# Reading a minibinder's interface with Ribonuclease 3

A tryptophan, the site's only aromatic residue, sits just past a proline-rich loop in Ribonuclease 3 from candidate division NC10. Helices bearing both greasy and polar side chains make up most of the remaining site, and the binder is a 65-residue pair of helices. Structures and outcomes here are computed, not measured: each effect reflects how a model rates the predicted interface.

Target: MPQRHLPCAGARIQFPTSRKAGHVERSEPRSDSFDGILAAFQESLAYTFQDPSLLTLALSVLRPPLTPEAAAARQRLEFLGDAAWGLAVAEAVFQIWPQATAGDLTRFRSSWCSTPGLAQIARQIGFPAPEGPGPPLPSEWLLAELPAASSREESKGERPGPSDRVLAELLEAVLGAMVEDGGLDAVRALARRLITQHRIATAPPVDPKSALQMLVQARYGTLPSYRLLGRRGPPHQPIFRVVVRVNGEGIEVQTEAEGSTRQAAEQAAARLALERLNEGAP

Starting binder: MTLEEEIILLYRMINELIEKRYRLWAEFFQGPDRDPAIIQMIRKINRAIRRLEDRLEEVYDELAQ

Backbone model:
Amino acid sequence: MPQRHLPCAGARIQFPTSRKAGHVERSEPRSDSFDGILAAFQESLAYTFQDPSLLTLALSVLRPPLTPEAAAARQRLEFLGDAAWGLAVAEAVFQIWPQATAGDLTRFRSSWCSTPGLAQIARQIGFPAPEGPGPPLPSEWLLAELPAASSREESKGERPGPSDRVLAELLEAVLGAMVEDGGLDAVRALARRLITQHRIATAPPVDPKSALQMLVQARYGTLPSYRLLGRRGPPHQPIFRVVVRVNGEGIEVQTEAEGSTRQAAEQAAARLALERLNEGAP
Amino acid sequence: MTLEEEIILLYRMINELIEKRYRLWAEFFQGPDRDPAIIQMIRKINRAIRRLEDRLEEVYDELAQ
């Protein structure tokens, strides 16, 4: 049990940290904030740890330097998580694509188990990418790895945060911690969910006009109506503006959009109307 | 809307929420204080994702019939 109390694990050690002679109240004074962060993170995983010290150990990759014992223990979780993820991904793609060749399945698994693949998955789960010095308490270990100011990366389409290697190791450690805490089923469920989500995201989208018609007819028994409001711009680059109206029992939604063709404008207006009709859902 | 079309819409909604959640985590850690209100927003998003995932399971069960 000694690894459960890493130098900064669970107990939350101090810092700002900033105080030259002081101690941050690194013990339990932020237990409510820590509990909230852990709860939010476990919800993002769709997994609640029975032994939270396993999650704290897994996330300690965000808190260098570790004692040699803590670093070794986390690396064992990474080893376990790497193997578990490989199996979980293989099972999921085998089941989801029964017509795929073994070569296709191998290429998919290799991509999802690669360092860039794991890093992308970590970003989608919402692993923090803390930036800054020093190891944090649980809320702080999430914080040390996030970028402090990364709007440059956003303008380039790059995601701010630690290297792909760090994110991949973090995800592997968390997956290993999930296996150690409660077995493979949660990791299997996560892999199937993410792979199914990826398959759907790459499929041709449902046409927004068709989706709106189906939704409105099902909910209200009516049909959306579209009207051209105008056309502007030079003749070789016209801009069409349209409005869509949806009426139902006690509801009236109207959205406007523009596009380079009338159909593109109608699709954009329908997309906005779908978003409005889904506000307040969940 | 067919069940297949509903699945696509649900996953699209989940993807949008996941991206918003990622940006909220980044905002939480980059901000001057670790604002608890951001954590509450993340938790609301997590609950919304869970409800959409529950609906997905229902739709998949219907397709299996």

Each step mutates the baseline, meaning the best design so far, and is compared with it.

## Phe29→Met, Arg43→Asn and Arg51→Lys

What comes of one mutation in the first helix and two in the second?

The variant scores below the baseline and cannot be placed reliably on the target. Previously, Phe29 lay against the target's Pro128 and Leu146, Arg43 formed a salt bridge with its Glu43, and Arg51 had no lasting contact. Losing the ring or the charge could matter, but their effects cannot be separated.

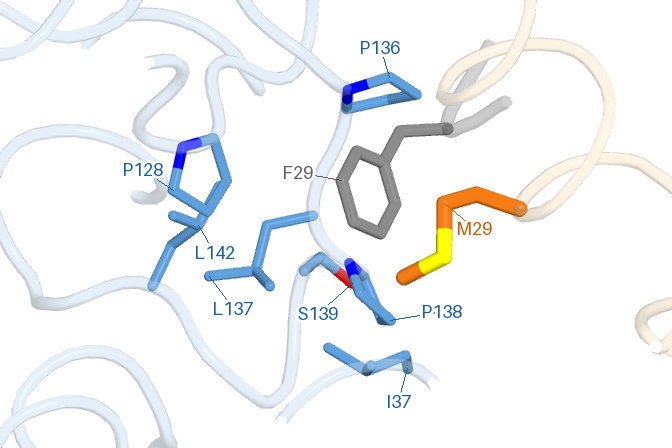
Phe29→Met near target Ile37, Pro128 and Leu137, with the old side chain gray, the new one orange and target residues blue. Each close-up shows one of several predicted models, with close polar atoms joined by dashes; a bond that most other predictions lack is treated as absent in the text.

## Asn15→Arg, Ala26→Gln and Phe28→Ala

How do these three first-helix mutations fare?

They give a poorer predicted binder, with no dependable pose. Only Phe28 had a steady contact, with the target's Ile37. Removing that hydrophobic ring is a plausible cause, though it is never tested alone.

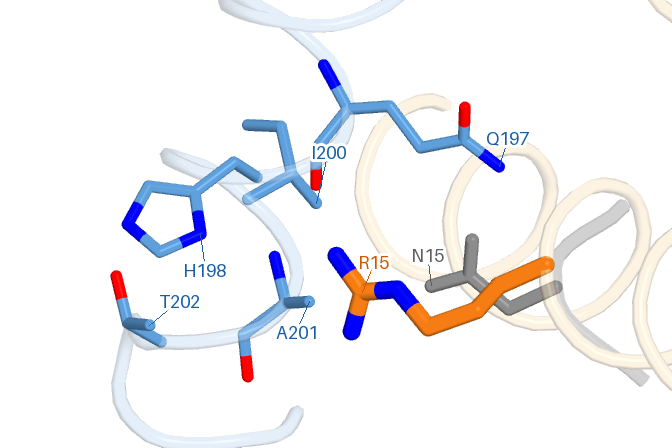
Asn15→Arg, overlaid on the earlier pose, near target Gln197 and Ile200.

## Tyr22→Gly

What happens when this first-helix position has no side chain?

The design scores about level with the baseline, which stays. Tyr22's packing against the target's Arg123 disappears, while a shifted pose brings binder Trp25 onto target Phe41. The tyrosine appears dispensable.

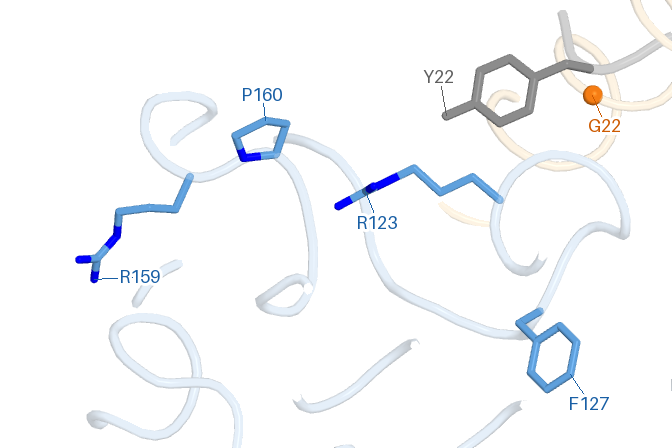
Tyr22→Gly near target Arg123 and Phe127.

## Phe29→Trp

What does a larger ring do at the end of the first helix?

It scores far above the baseline and is carried forward. Phenylalanine touched the target's Pro128 and Leu146. Tryptophan packs against Phe127, Pro128, Leu137 and Trp141 and hydrogen-bonds to the Gly126 backbone. Its broad ring and NH donor probably suit this greasy loop with exposed backbone. The pose shifts too, costing binder Arg21 its backbone hydrogen bonds.

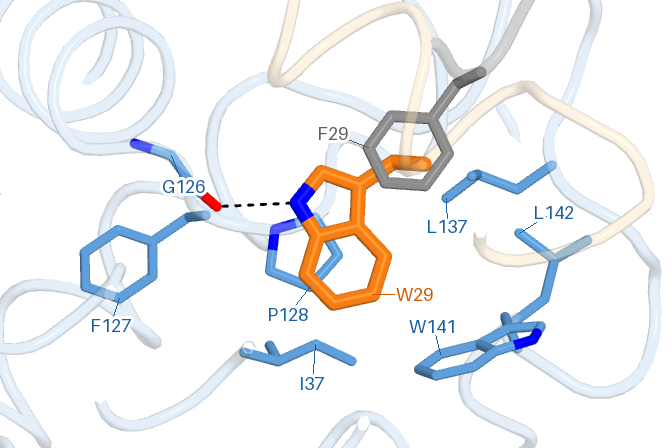
Phe29→Trp among target Gly126, Pro128, Leu137 and Trp141.

## Tyr11→Lys, Ile18→Arg and Leu56→Glu

What follows from adding charges along both helices?

Predicted binding hardly changes, so the baseline stands. Lys11 keeps tyrosine's contact with the target's Ile200 and hydrogen-bonds to the backbone of Thr196 and Gln197. Arg18 bonds to Gln197, which isoleucine only grazed, and Glu56 newly reaches Thr196. However, binder Trp29 and Asn46 each lose a hydrogen bond, perhaps offsetting these gains.

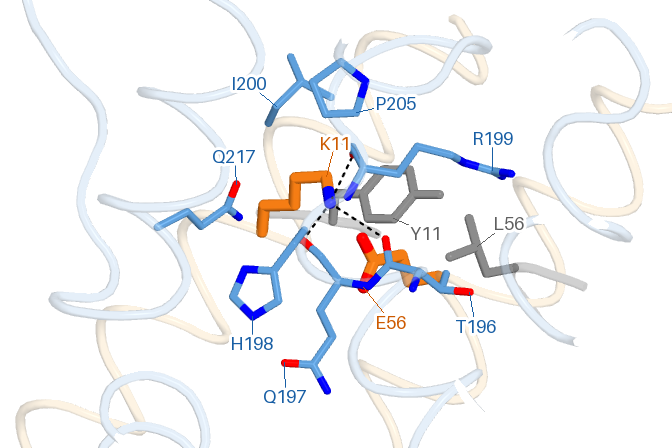
Tyr11→Lys and Leu56→Glu near target Thr196, Gln197 and Ile200.

## Tyr11→Glu, Tyr22→Gln and Gly31→Ser

How does the design respond to replacing two first-helix tyrosines and a loop glycine?

It is a better predicted binder and becomes the baseline. Glu11 retains the packing on target Ile200 and adds hydrogen bonds to the backbone there and at Ala201. Gln22 touches Gln124 as well as Arg123, while Ser31, like glycine, makes no stable contact. Binder Arg21 also regains its bond to the Gln124 backbone. No single mutation can claim the credit.

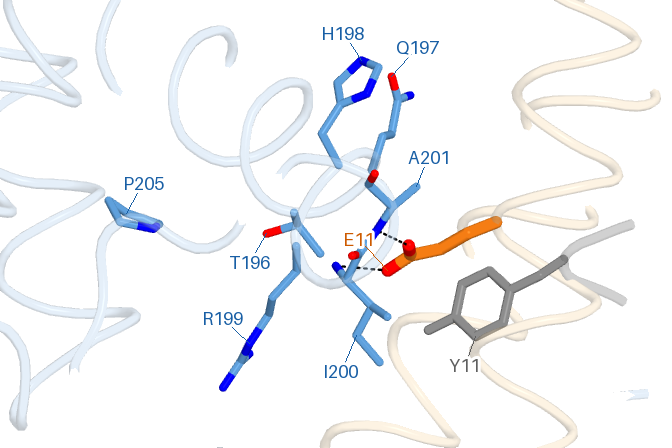
Tyr11→Glu near target Gln197, Ile200 and Ala201.

## Asn46→His

What if a ring replaces this amide midway along the second helix?

The score falls far below the baseline, and no reliable pose emerges. Asn46 hydrogen-bonded to the target's Ser44 and the backbone of Ala40. Histidine can also make hydrogen bonds, but may be too bulky for this spot.

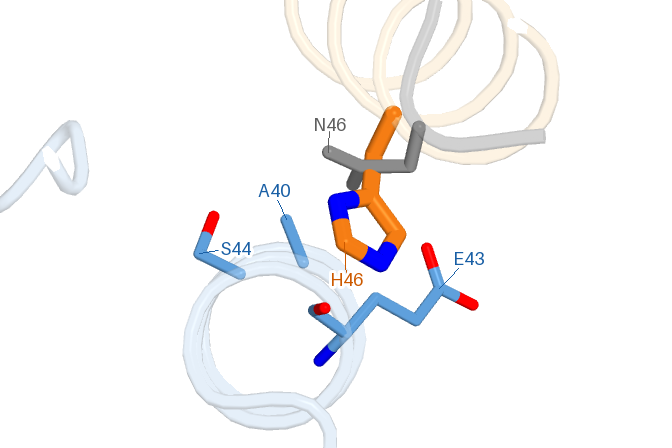
Asn46→His near target Ala40, Glu43 and Ser44.

## Arg21→Met

How does an uncharged, flexible chain perform at this first-helix position?

It makes a much poorer predicted binder and is dropped. Arg21 rested against the target's Ser44 and hydrogen-bonded to the Gln124 backbone. Methionine, which cannot donate that bond, merely brushes Gln124, and binder Glu11 and Trp25 lose backbone bonds too.

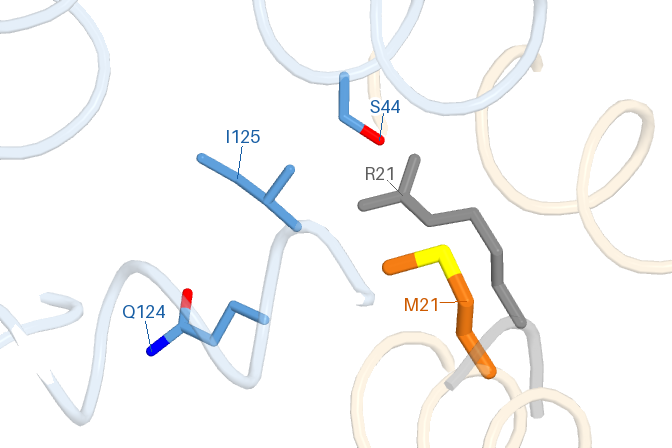
Arg21→Met near target Ser44, Gln124 and Ile125.

## Arg21→Tyr

And what about tyrosine in the same place?

This also scores far below the baseline. Tyr21 hydrogen-bonds to the target's Ser44 and Ile125 backbone instead of Gln124, but the pose moves and binder Ile14 and Ile18 lose their packing. Both replacements suggest that arginine's combination of reach, charge and hydrogen-bond donors matters.

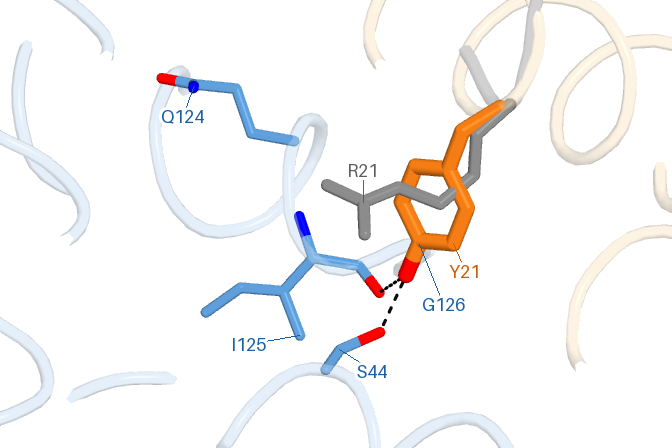
Arg21→Tyr near target Ser44, Gln124 and Ile125, with the old binder overlaid on the new pose.

## Glu4→Lys, Ile14→Leu and Arg43→Asp

What results from a charge reversal in each helix, plus an isomer swap?

The variant is a far poorer predicted binder. Position 4 still has no steady partner, and Leu14 trades the target's Gln197 for Phe15 as the binder shifts. Asp43 loses the salt bridge to target Glu43 and only skims Ser31 and Ala40. Repulsion between the acids may contribute, but is not isolated here.

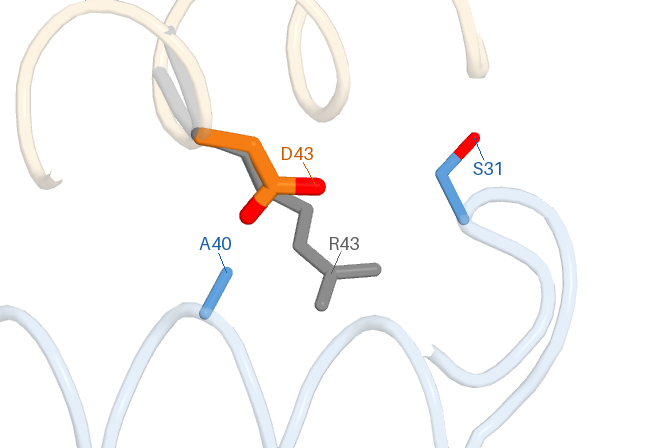
Arg43→Asp near target Ser31 and Ala40, with the old binder overlaid on the new pose.

## Arg43→Tyr

What does an aromatic ring do at this second-helix position?

It lands far below the baseline, without a trustworthy pose. Arg43 lay across the target's Ala40 and paired with its Glu43. Tyrosine, like asparagine and aspartate earlier, lacks the long, positively charged chain this patch seems to favor.

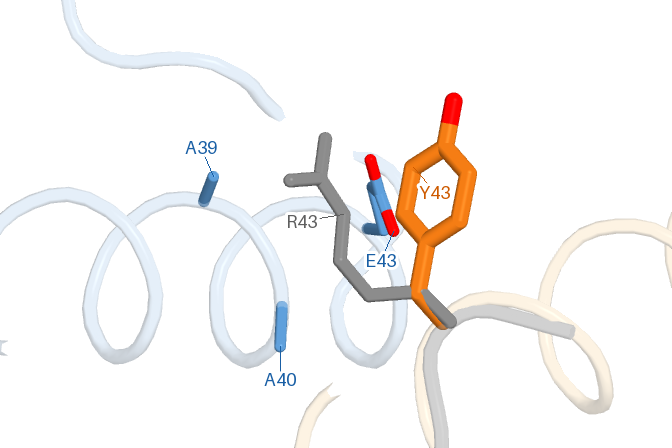
Arg43→Tyr, overlaid on the earlier pose, near target Ala39, Ala40 and Glu43.

## Trp29→Phe

How does the original residue fare in the current baseline?

The reversion scores lower, so tryptophan stays. Phe29 touches the target's Ile37 and Pro136, giving up the Gly126 hydrogen bond and the packing on Pro128, Leu137 and Trp141. The larger ring again seems the closer fit.

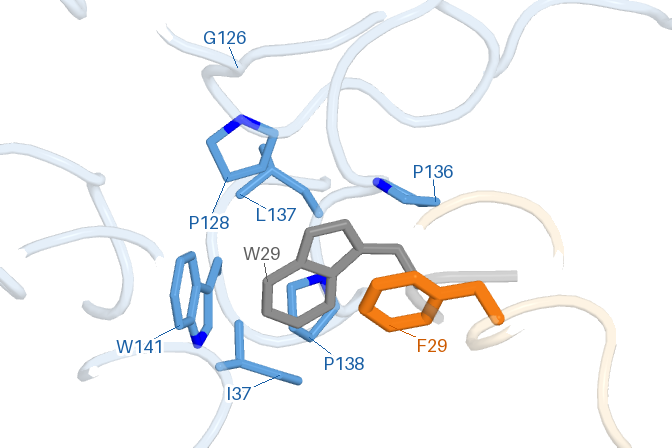
Trp29→Phe near target Ile37, Pro128, Pro136 and Trp141.

## Arg34→Ser

What is the effect of shortening this residue in the binder's connecting loop?

The result is a poorer predicted binder. Arg34 only grazed the target's Ser33 and Pro138, and serine has no regular contact. So small a local loss hardly explains the outcome, although the pose shifts and binder Glu11, Ile14 and Tyr60 lose contacts.

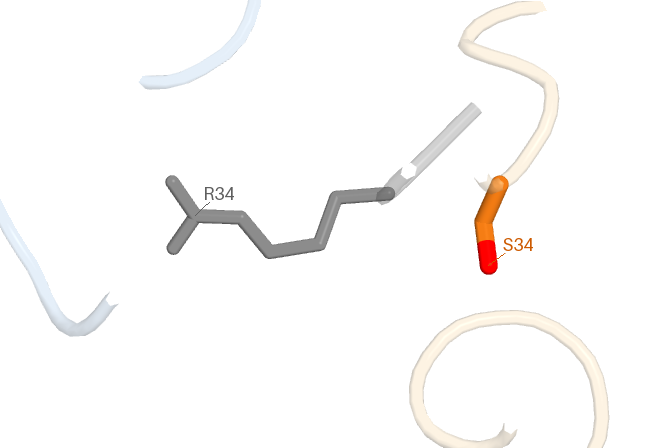
Arg34→Ser, with the old binder overlaid on the new pose and no target residue close enough to draw.

## Trp25→Tyr

What happens when one aromatic replaces another late in the first helix?

The design scores far below the baseline. Trp25 packed against the target's Ala40, Phe41 and Gly126 and hydrogen-bonded to the Ile125 backbone. Tyrosine instead meets Ile37 and Pro128, while binder Trp29 slips off Pro128. The smaller ring probably cannot fill the same space.

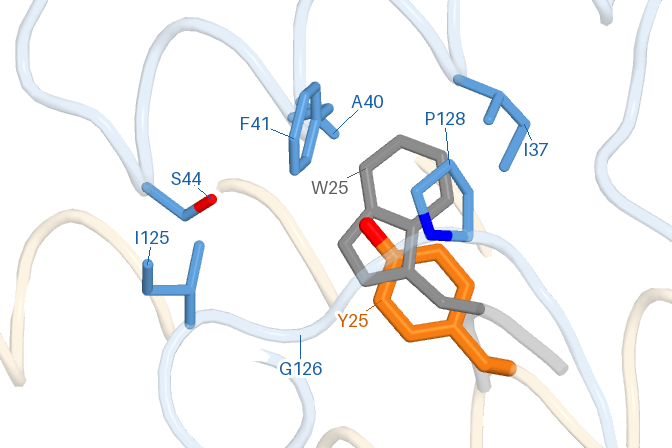
Trp25→Tyr near target Ile37, Ala40, Phe41 and Pro128.

## Glu53→Gln

What comes of neutralizing this second-helix acid?

It yields a far better predicted binder, now the baseline. Gln53 gives up the salt bridge to the target's Arg193 but still packs against it and hydrogen-bonds to Gln197. Elsewhere, binder Ile8 reaches Ala218 and Trp29 reaches Pro130, while Glu11 loses its bond to the Ile200 backbone. An amide may be cheaper to bury than a charge, but the contacts do not clearly explain so large a gain.

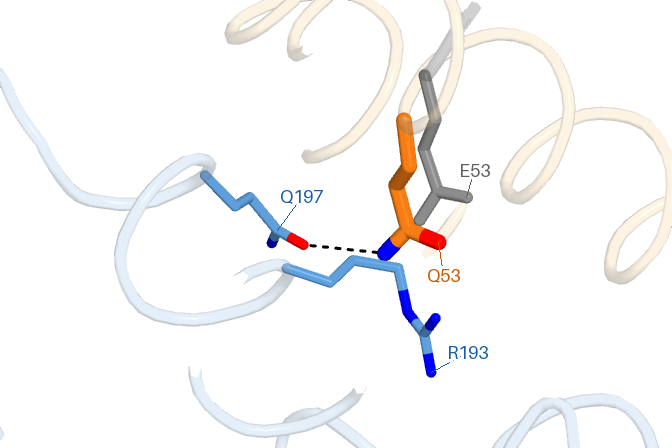
Glu53→Gln beside target Arg193 and Gln197.

## Arg50→Lys

How does exchanging one basic residue for another in the second helix turn out?

It scores about the same, leaving the baseline in place. Either side chain puts a positive charge near the target's Arg193, so any repulsion presumably persists.

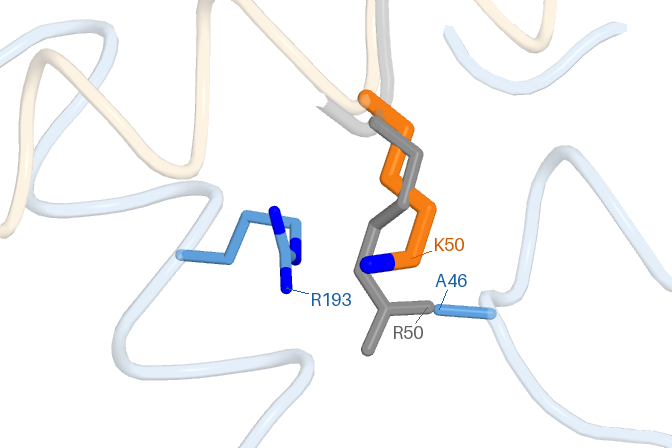
Arg50→Lys near target Ala46 and Arg193.

## What this target wants

The best design carries Tyr11→Glu, Tyr22→Gln, Phe29→Trp, Gly31→Ser and Glu53→Gln. It scores far above the start, with a confidently predicted interface.

Final binder: MTLEEEIILLERMINELIEKRQRLWAEFWQSPDRDPAIIQMIRKINRAIRRLQDRLEEVYDELAQ

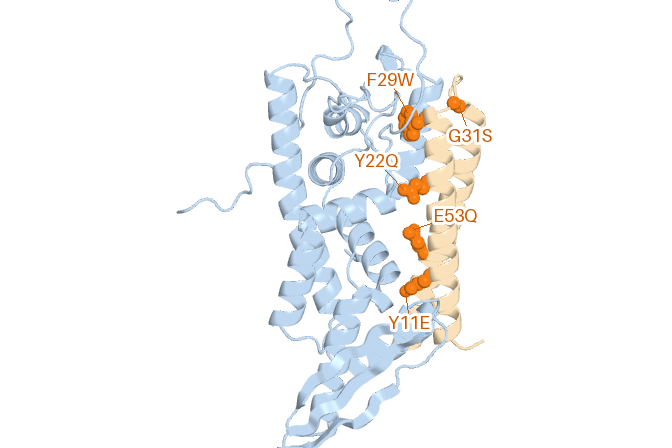
The final complex, with the target pale blue, the binder pale orange and side chains that differ from the start as orange spheres.

The predictions favor two binder tryptophans: Trp25 against the target's Ile37 and Ala40, and Trp29 against its proline-rich loop. They also favor Arg21 for hydrogen bonds to the Gln124 and Ile125 backbone, Arg43 opposite target Glu43, and a compact Asn46 bonding to the Ala40 backbone. At binder position 53, neutral glutamine is preferred to glutamate beside target Arg193 and Gln197.

More tentatively, they support keeping Arg34 in the binder's loop and Phe28 against target Ile37. Binder positions 11 and 22 appear more forgiving, and position 50 accepts either arginine or lysine. The changes to avoid, according to these predictions, are smaller rings at 25 or 29, a bulkier residue at 46, and loss of arginine at 21 or 43.